Student: The target is a ribosomal protein eL8/eL30/eS12/Gadd45 domain-containing protein.

Target sequence: MRNWRRRWSSLQNRKVWGYLGLAARAGKAVSGSFCVERSVRRRRAKLVIVSQDASENTKKAFRDLCTYYKVPLYIFGSSDELGKTLGKEFRILAAIEDEGLARAAAGQLEQEPSIGGSKYGE

Starting nanobody, numbered sequentially along the chain: EVQLVESGGGLVQPGGSLTLSCAASGFTYPFATMAWYRQAPGKKRELVAAITFYGTTKYMDSVKGRFTISRDNAKNSVYLQMNSLRAEDTAVYYCARKERGIDSSVSWGQGTLVTVSS

Folding the sequences together gives this model.
């Protein structure tokens, strides 16, 4: 199952996980619903990632939260990928608290030109 | 419903300048990449310039150094300053808004015509 999902990963997708991993090693990443919500409310979060397999209620709740606090949010990857990047089990939510790493990750998340073409990357 | 309204197109001589504007409204999610595309008669629509929410810019090779994209998040607007215009820049220019991290939706404006002719 997970091998066919890895075929959708690009070099850009690996760079996103690279920036998240760097943030975690620098003590500038948090994960889990409670810690991410607190990070957003305290204006520490600079970017939030919600896994694609998170529930629709979770996606909506964090979209609304991040919109209010003006923090960019991306639906990206799987809970397994998030967990592995952070050296943890499944994680449906992560936040980057460093602005430089957040900008770099956002740049990769927003620069998927021509991937899938007609549907998402154009 | 998201609406994008382009303005600033017109007829200009080669070497001239135009500024295109695009005002966005009706969105609920504010974090989006804004972009300008263009389509010349009989050709495919092509990306001209894009700017991320954080302000990182990207340009097609043929417009680098001549065109500048900028955005004003307070006015929900994006701009394209076009200098040193050439006949090959003649096209309908479209504003696009790409919401990343939701259903990856793209919204399009109706277009503004730029004609570069001597």
């Amino acid at each position: 199952m997970r091998n066919w999902r890895r075929r959708w990963s690009s070099l850009q997708n690996r760079k996103v996980w690279g920036y998240l991993g760097l943030a975690a090693r620098a003590g500038k990443a948090v994960s889990g619903s409670f810690c991410v919500e607190r990070s957003v409310r305290r204006r520490r979060a600079k970017l939030v990632i919600v896994s694609q397999d998170a529930s629709e209620n979770t996606k909506k709740a964090f979209r609304d939260l991040c919109t209010y606090y003006k923090v960019p949010l991306y639906i990206f990857g799987s809970s397994d990928e998030l967990g592995k990047t952070l050296g943890k089990e499944f994680r449906i939510l992560a936040a980057i608290e460093d602005e430089g790493l957040a900008r770099a990750a956002a740049g990769q998340l927003e620069q998927e030109p021509s991937i899938g073409g007609s549907k998402y990357g154009e | 419903e998201v609406q994008l309204v382009e303005s600033g197109g017109g007829l200009v001589q080669p070497g001239g300048s135009l500024t295109l504007s695009c005002a966005a409204s009706g969105f609920t999610y504010p974090f989006a990449t804004m972009a300008w595309y263009r389509q010349a008669p009989g050709k495919k629509r092509e990306l001209v310039a894009a700017i991320t929410f954080y302000g990182t810019t990207k340009y097609m090779d043929s417009v680098k150094g001549r065109f500048t994209i900028s955005r004003d998040n307070a006015k929900n607007s994006v701009y394209l300053q076009m200098n040193s215009l050439r006949a090959e820049d003649t096209a309908v220019y479209y504003c696009a808004r790409k919401e990343r991290g939701i259903d990856s939706s793209v919204s399009w404006g109706q277009g503004t015509l730029v004609t570069v002719s001597s």

Tutor: Every structure and binding outcome here is a prediction from a modeled interface, not a measurement.

Student: What do Y29V, R100N and G101F do to the binder?

Tutor: The variant ranks lower, so the starting design remains the parent sequence. Neither has a reliable placement on the target, which leaves no contacts to explain these CDR1 and CDR3 edits.

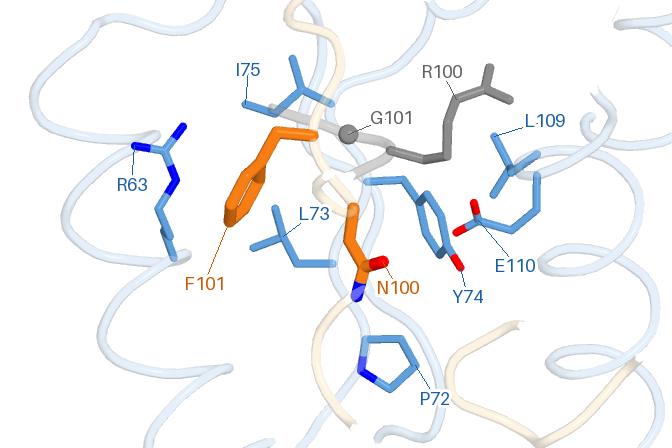
G101F and R100N, with old side chains gray, new ones orange and target residues, including Arg63, Tyr74 and Glu110, blue. Here and below, any dashes link polar atoms that lie close in one sampled model; only those that persist from model to model count as bonds in the text.

Student: How about Y54D, G101I and S104L?

Tutor: Together they are computed to be unfavorable. CDR2 trades a ring for an acid and CDR3 becomes more hydrophobic, but the binding position stays uncertain.

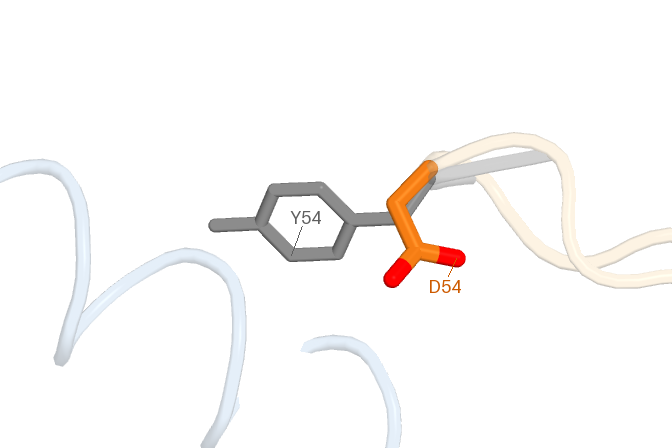
Y54D, with the old binder laid onto the new pose and no target residue close enough to draw.

Student: And Y29L alone?

Tutor: It is less likely to bind, by the model. Leucine lacks tyrosine's ring and hydroxyl, though without a dependable complex the loss cannot be traced to a contact.

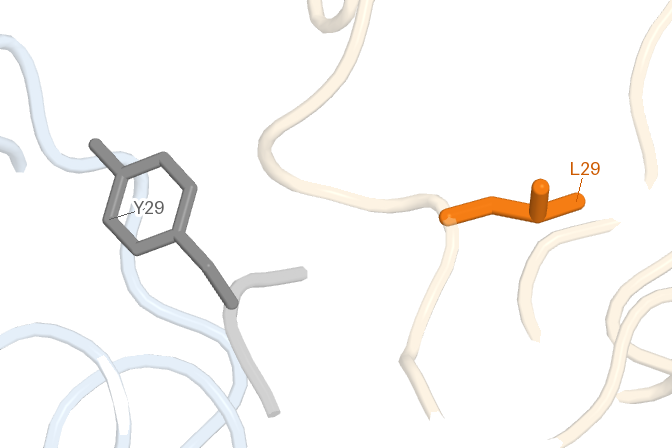
Y29L, with the old binder overlaid on the new pose and no target residue within drawing range.

Student: What happens with R100V?

Tutor: It ranks higher and becomes the parent sequence. A credible complex emerges, with Val100 in CDR3 against target Tyr74 and Glu110. A compact nonpolar group may fit there better than a long, charged arginine, despite the nearby acid.

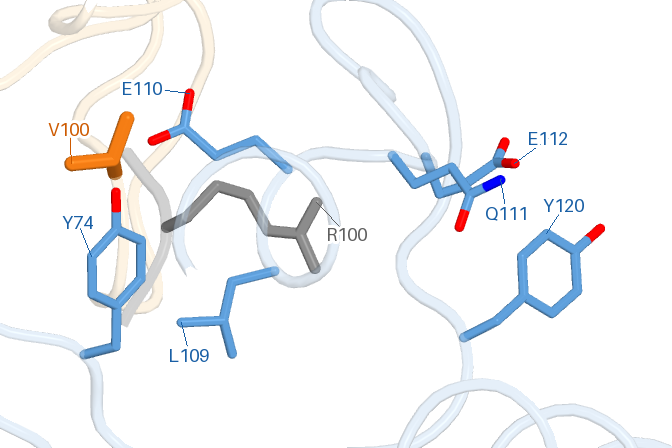
R100V beside target Tyr74, Leu109 and Glu110.

Student: What about Y54F in CDR2?

Tutor: This edit is predicted to strengthen binding and is kept. Removing the hydroxyl sacrifices a hydrogen bond to the backbone of target Lys46, but the ring still rests on target Pro72, Arg103 and Ala106. Binder Tyr29 also trades target Arg63 for Thr67. The ring's packing seems to matter more than that bond.

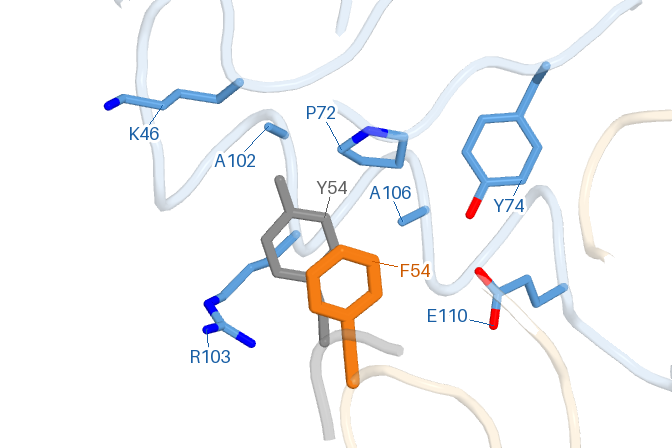
Y54F among target Lys46, Pro72, Arg103 and Ala106.

Student: How do F54Y, K98V and E99D fare?

Tutor: They rank lower. In a shifted pose, Tyr54 keeps the ring contacts and adds a backbone hydrogen bond to target Arg103. However, binder position 99 loses its salt bridge to target Arg63, and positions 98 and 106 leave target Ile115. No single edit can be blamed.

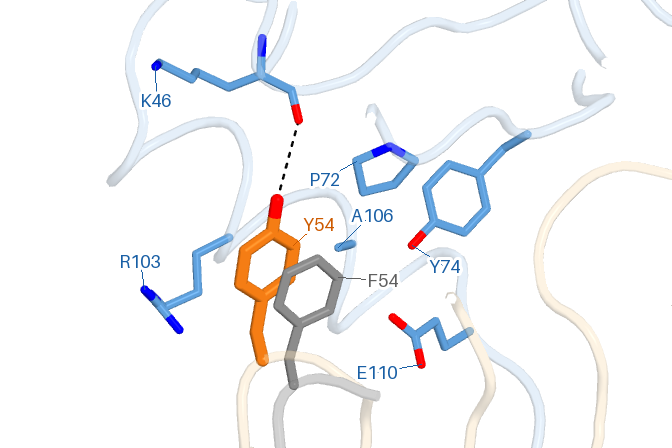
F54Y near target Pro72, Arg103 and Ala106.

Student: What comes of F54V, V100N and V106E?

Tutor: Binding is predicted to weaken sharply, with no trustworthy pose left. In the parent sequence, Phe54 meets target Pro72, Val100 meets target Tyr74, and Val106 meets target Ile115. Shrinking the first and making the others polar plausibly removes too much hydrophobic contact.

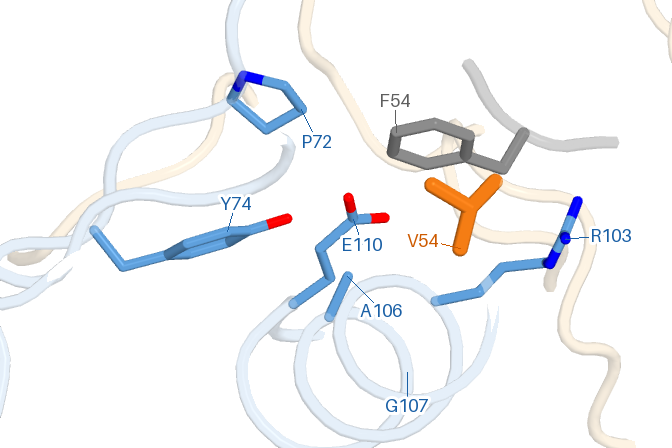
F54V with target Pro72, Tyr74, Arg103 and Ala106.

Student: And T52N?

Tutor: It is computed to be unfavorable. Asparagine lies against target Glu110, as threonine does, but the pose moves: binder Thr33 gains a hydrogen bond to that glutamate, and binder Tyr29 exchanges target Thr67 for Arg63. These changes do not clearly explain the decline.

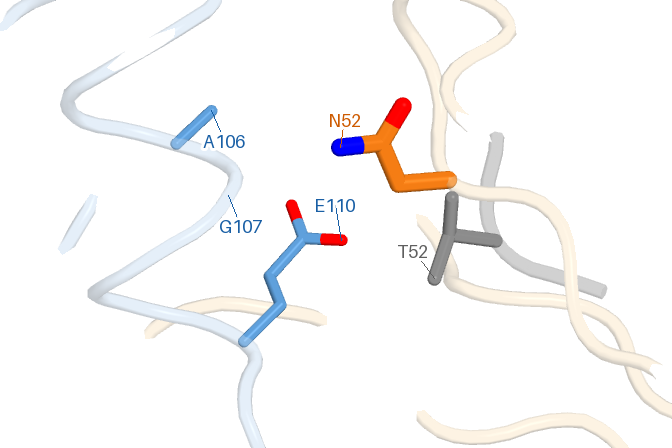
T52N beside target Ala106, Gly107 and Glu110.

Student: What does E99D do by itself?

Tutor: It ranks about the same, and the parent sequence keeps Glu99. The shorter acid loses the salt bridge to target Arg63, suggesting that this pairing contributes little here.

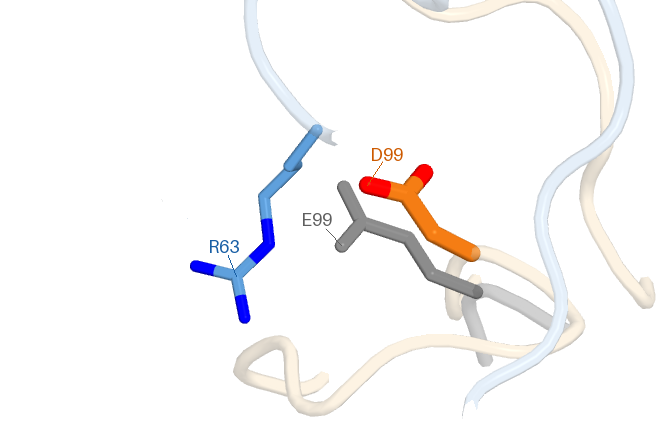
E99D and target Arg63.

Student: How about V100L?

Tutor: Leucine makes the design less likely to bind, by the model. Valine's fit against target Tyr74 and Glu110 gives way to an uncertain placement. Both residues are hydrophobic, so shape probably matters too.

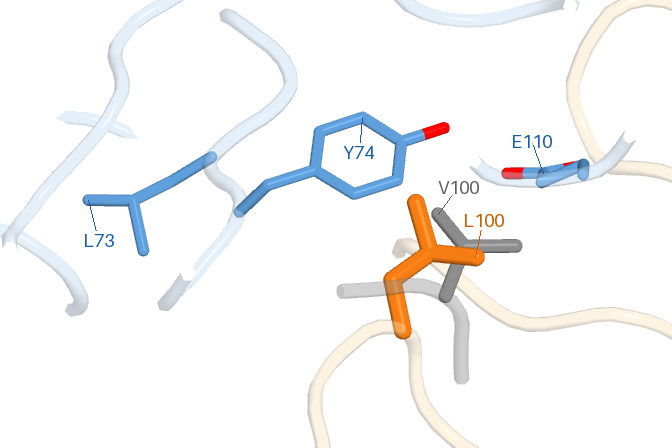
V100L near target Leu73, Tyr74 and Glu110.

Student: What about Y29F, D103N and S104G?

Tutor: The variant ranks far lower and cannot be placed reliably. Binder Asp103 and Ser104 have no stable target contacts to lose, whereas Tyr29 touches target Thr67 and hydrogen-bonds to the backbone of target Leu73. The missing hydroxyl is a suspect, although glycine could also loosen CDR3.

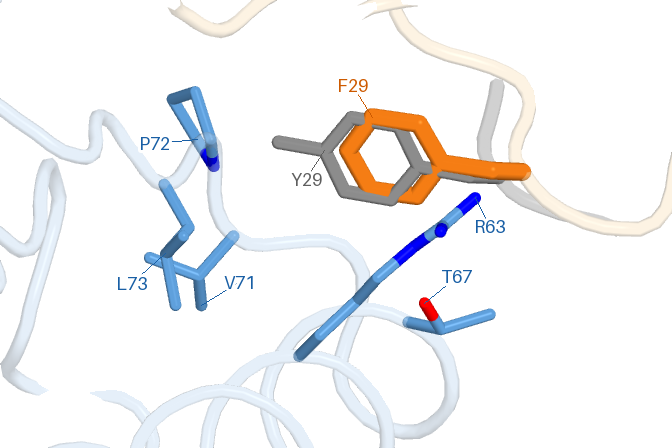
Y29F laid onto the earlier pose, beside target Thr67 and Leu73.

Student: And G101F alone?

Tutor: It is predicted to weaken binding. Gly101 makes a backbone-to-backbone hydrogen bond with target Ile75. Phenylalanine loses it and leans on target Arg63, while binder Ile102 leaves that arginine and Tyr29 leaves target Thr67. A large ring may disturb the loop's close approach to the target strand.

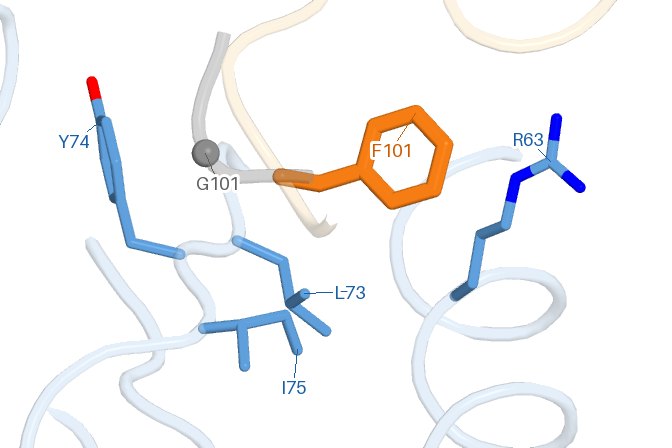
G101F among target Arg63, Leu73, Tyr74 and Ile75.

Student: What does Y29K do?

Tutor: It is computed to be strongly unfavorable, and the pose becomes unreliable. A flexible, charged lysine presumably cannot reproduce tyrosine's fit against target Thr67 together with its hydrogen bond to the target's Leu73 backbone.

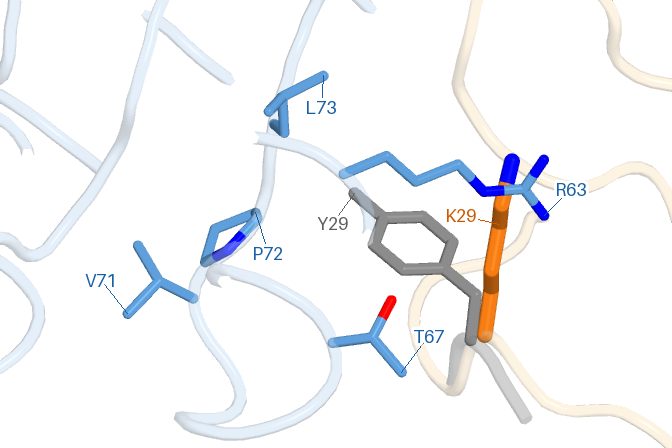
Y29K overlaid on the earlier pose, near target Arg63, Thr67 and Leu73.

Student: What happens when T52N, E99D and V100Y are combined?

Tutor: The variant ranks higher, and all three edits enter the parent sequence. The pose shifts, with Asn52 hydrogen-bonding to target Glu110 and Asp99 forming the salt bridge to target Arg63. Tyr100 lies against target Tyr74 and Glu110 and takes over binder Gly101's backbone bond to target Ile75. Since T52N alone ranks lower and E99D is neutral, tyrosine may drive the gain, or the edits may depend on one another. Either way, size alone cannot explain leucine's result at 100.

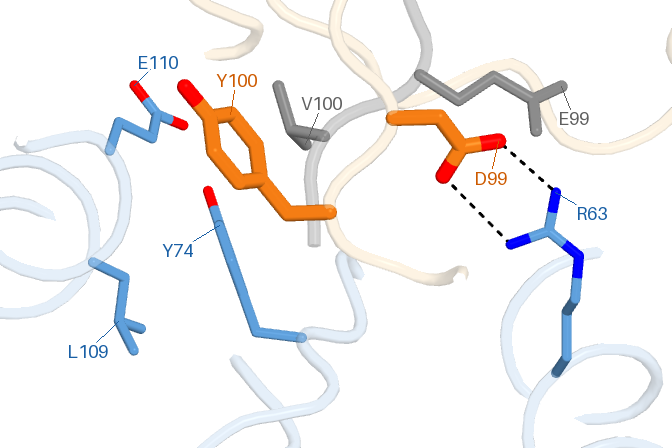
V100Y and E99D with target Arg63, Tyr74 and Glu110.

Student: How do F31Y, K98M and I102W compare?

Tutor: They are predicted to weaken binding. Phe31 contacts target Lys70, Val71 and Pro72, but in the altered pose Tyr31 retains only the lysine. Met98 reaches target Pro113, and Trp102 meets target Arg63 as isoleucine does. Reduced packing at 31 is a possible cause, though it is not isolated.

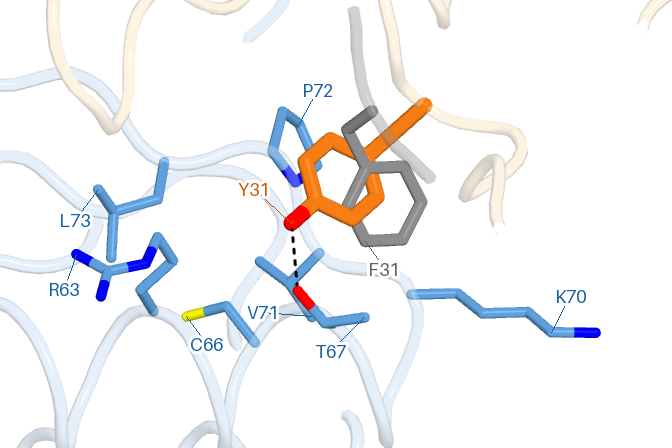
F31Y beside target Lys70, Val71 and Pro72.

Student: And Y59T, Y100E and G101N?

Tutor: This variant is much less likely to bind, by the model, and has no dependable placement. Binder Tyr59 has no lasting target contact, but Tyr100 covers target Tyr74, and Gly101's backbone bonds to target Arg63. Replacing the ring at 100 with an acid could both remove packing and repel target Glu110.

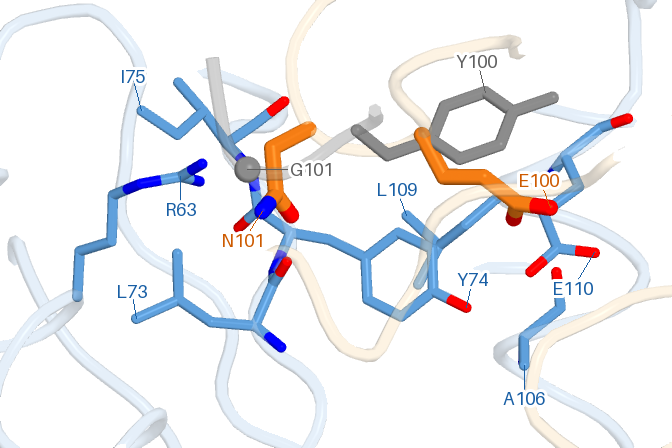
Y100E and G101N laid onto the earlier pose, near target Arg63, Tyr74, Ile75 and Glu110.

Student: What about K98V, G101A and D103T?

Tutor: They are computed to be favorable and are carried forward. Val98 settles against target Pro113, whereas lysine only grazes target Glu112 and Ser114. Ala101 meets target Leu73 in place of glycine's bond to target Arg63. Thr103 gives up a salt bridge with target Lys59 but removes a negative charge near target Glu56. As the pose adjusts, Tyr100 gains a hydrogen bond to the backbone of target Gln111. Better packing and less repulsion may both contribute.

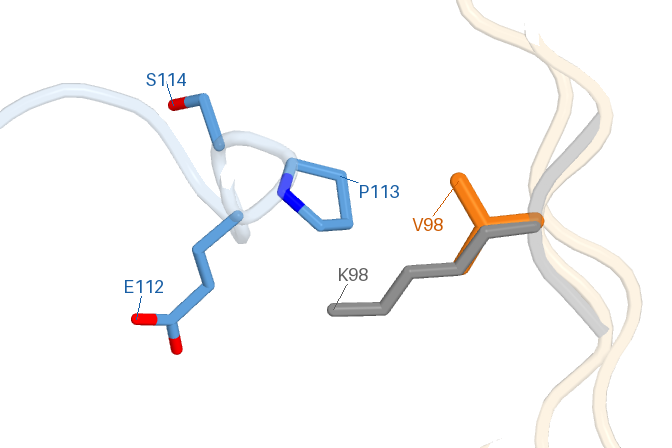
K98V beside target Glu112, Pro113 and Ser114.

Student: What do N52T, T56R and A101G give?

Tutor: The variant ranks far lower. Thr52 preserves the hydrogen bond to target Glu110, and Arg56 adds a salt bridge to target Glu112. But Gly101 loses alanine's contact with target Leu73, and the shifted pose takes binder Phe54 off target Pro72, and binder Tyr29 and Ile102 off target Arg63. The new contacts apparently cannot compensate.

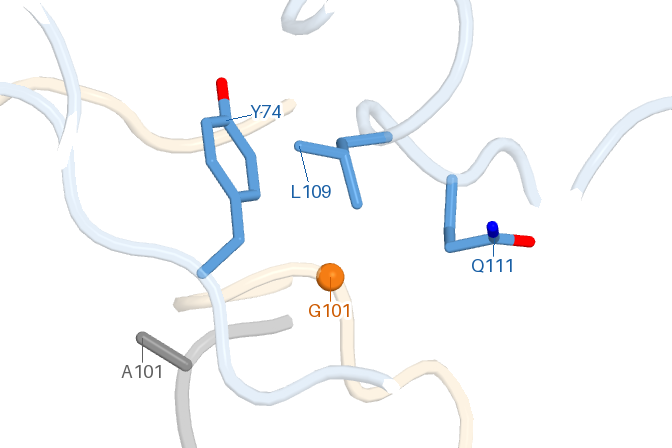
A101G near target Tyr74, Leu109 and Gln111, with the old binder laid onto the new pose.

Student: And F31G?

Tutor: It is predicted to weaken binding, so Phe31 stays. Its ring spans target Lys70, Val71 and Pro72, while glycine only brushes the proline. Binder Pro30 picks up target Thr67 and Lys70, seemingly too little to replace the ring.

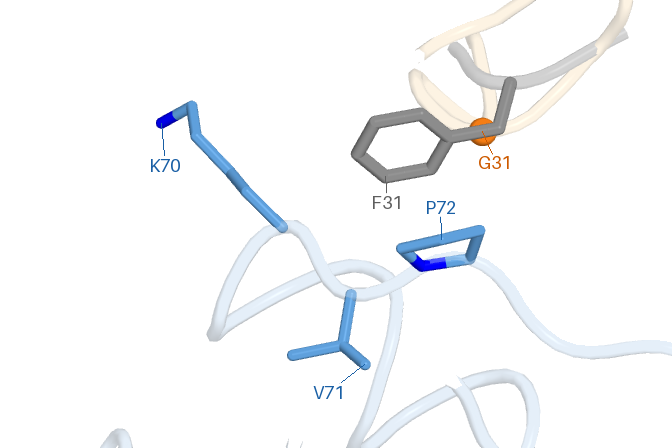
F31G with target Lys70, Val71 and Pro72.

Student: Which design is best overall?

Tutor: The one carrying T52N, Y54F, K98V, E99D, R100Y, G101A and D103T. It ranks far higher than the start, and its interface is predicted with confidence.

Final sequence: EVQLVESGGGLVQPGGSLTLSCAASGFTYPFATMAWYRQAPGKKRELVAAINFFGTTKYMDSVKGRFTISRDNAKNSVYLQMNSLRAEDTAVYYCARVDYAITSSVSWGQGTLVTVSS

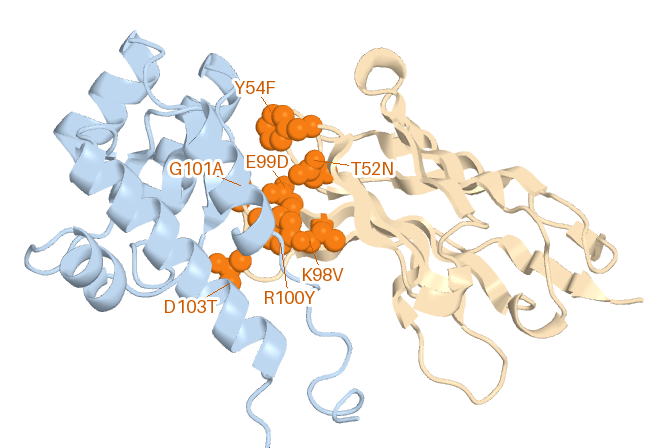
The final complex, with the target pale blue, the binder pale orange and side chains that differ from the start as orange spheres.

Student: So what does this target want from a binder?

Tutor: The predictions favor aromatic rings around the target stretch from Lys70 to Ile75. Binder Tyr29 bonds to the backbone of target Leu73, Phe31 and Phe54 both contact target Pro72, and Tyr100 lies on target Tyr74 while its backbone pairs with target Ile75.

Around these, they favor compact residues whose support comes from combined edits: Ala101 against target Leu73, Val98 against target Pro113, Asn52 bonding to target Glu110, Asp99 opposite target Arg63, and an uncharged Thr103. The binder's framework also takes part, with Tyr37 and Trp108 against target Ile115.

They argue against replacing the binder's Tyr29, stripping the ring from 31, or putting leucine at 100 or a bulky ring at 101. With less certainty, they also disfavor a small side chain at 54 and asparagine or glutamate at 100. In these models, preserving close packing appears to be worth more than adding a salt bridge.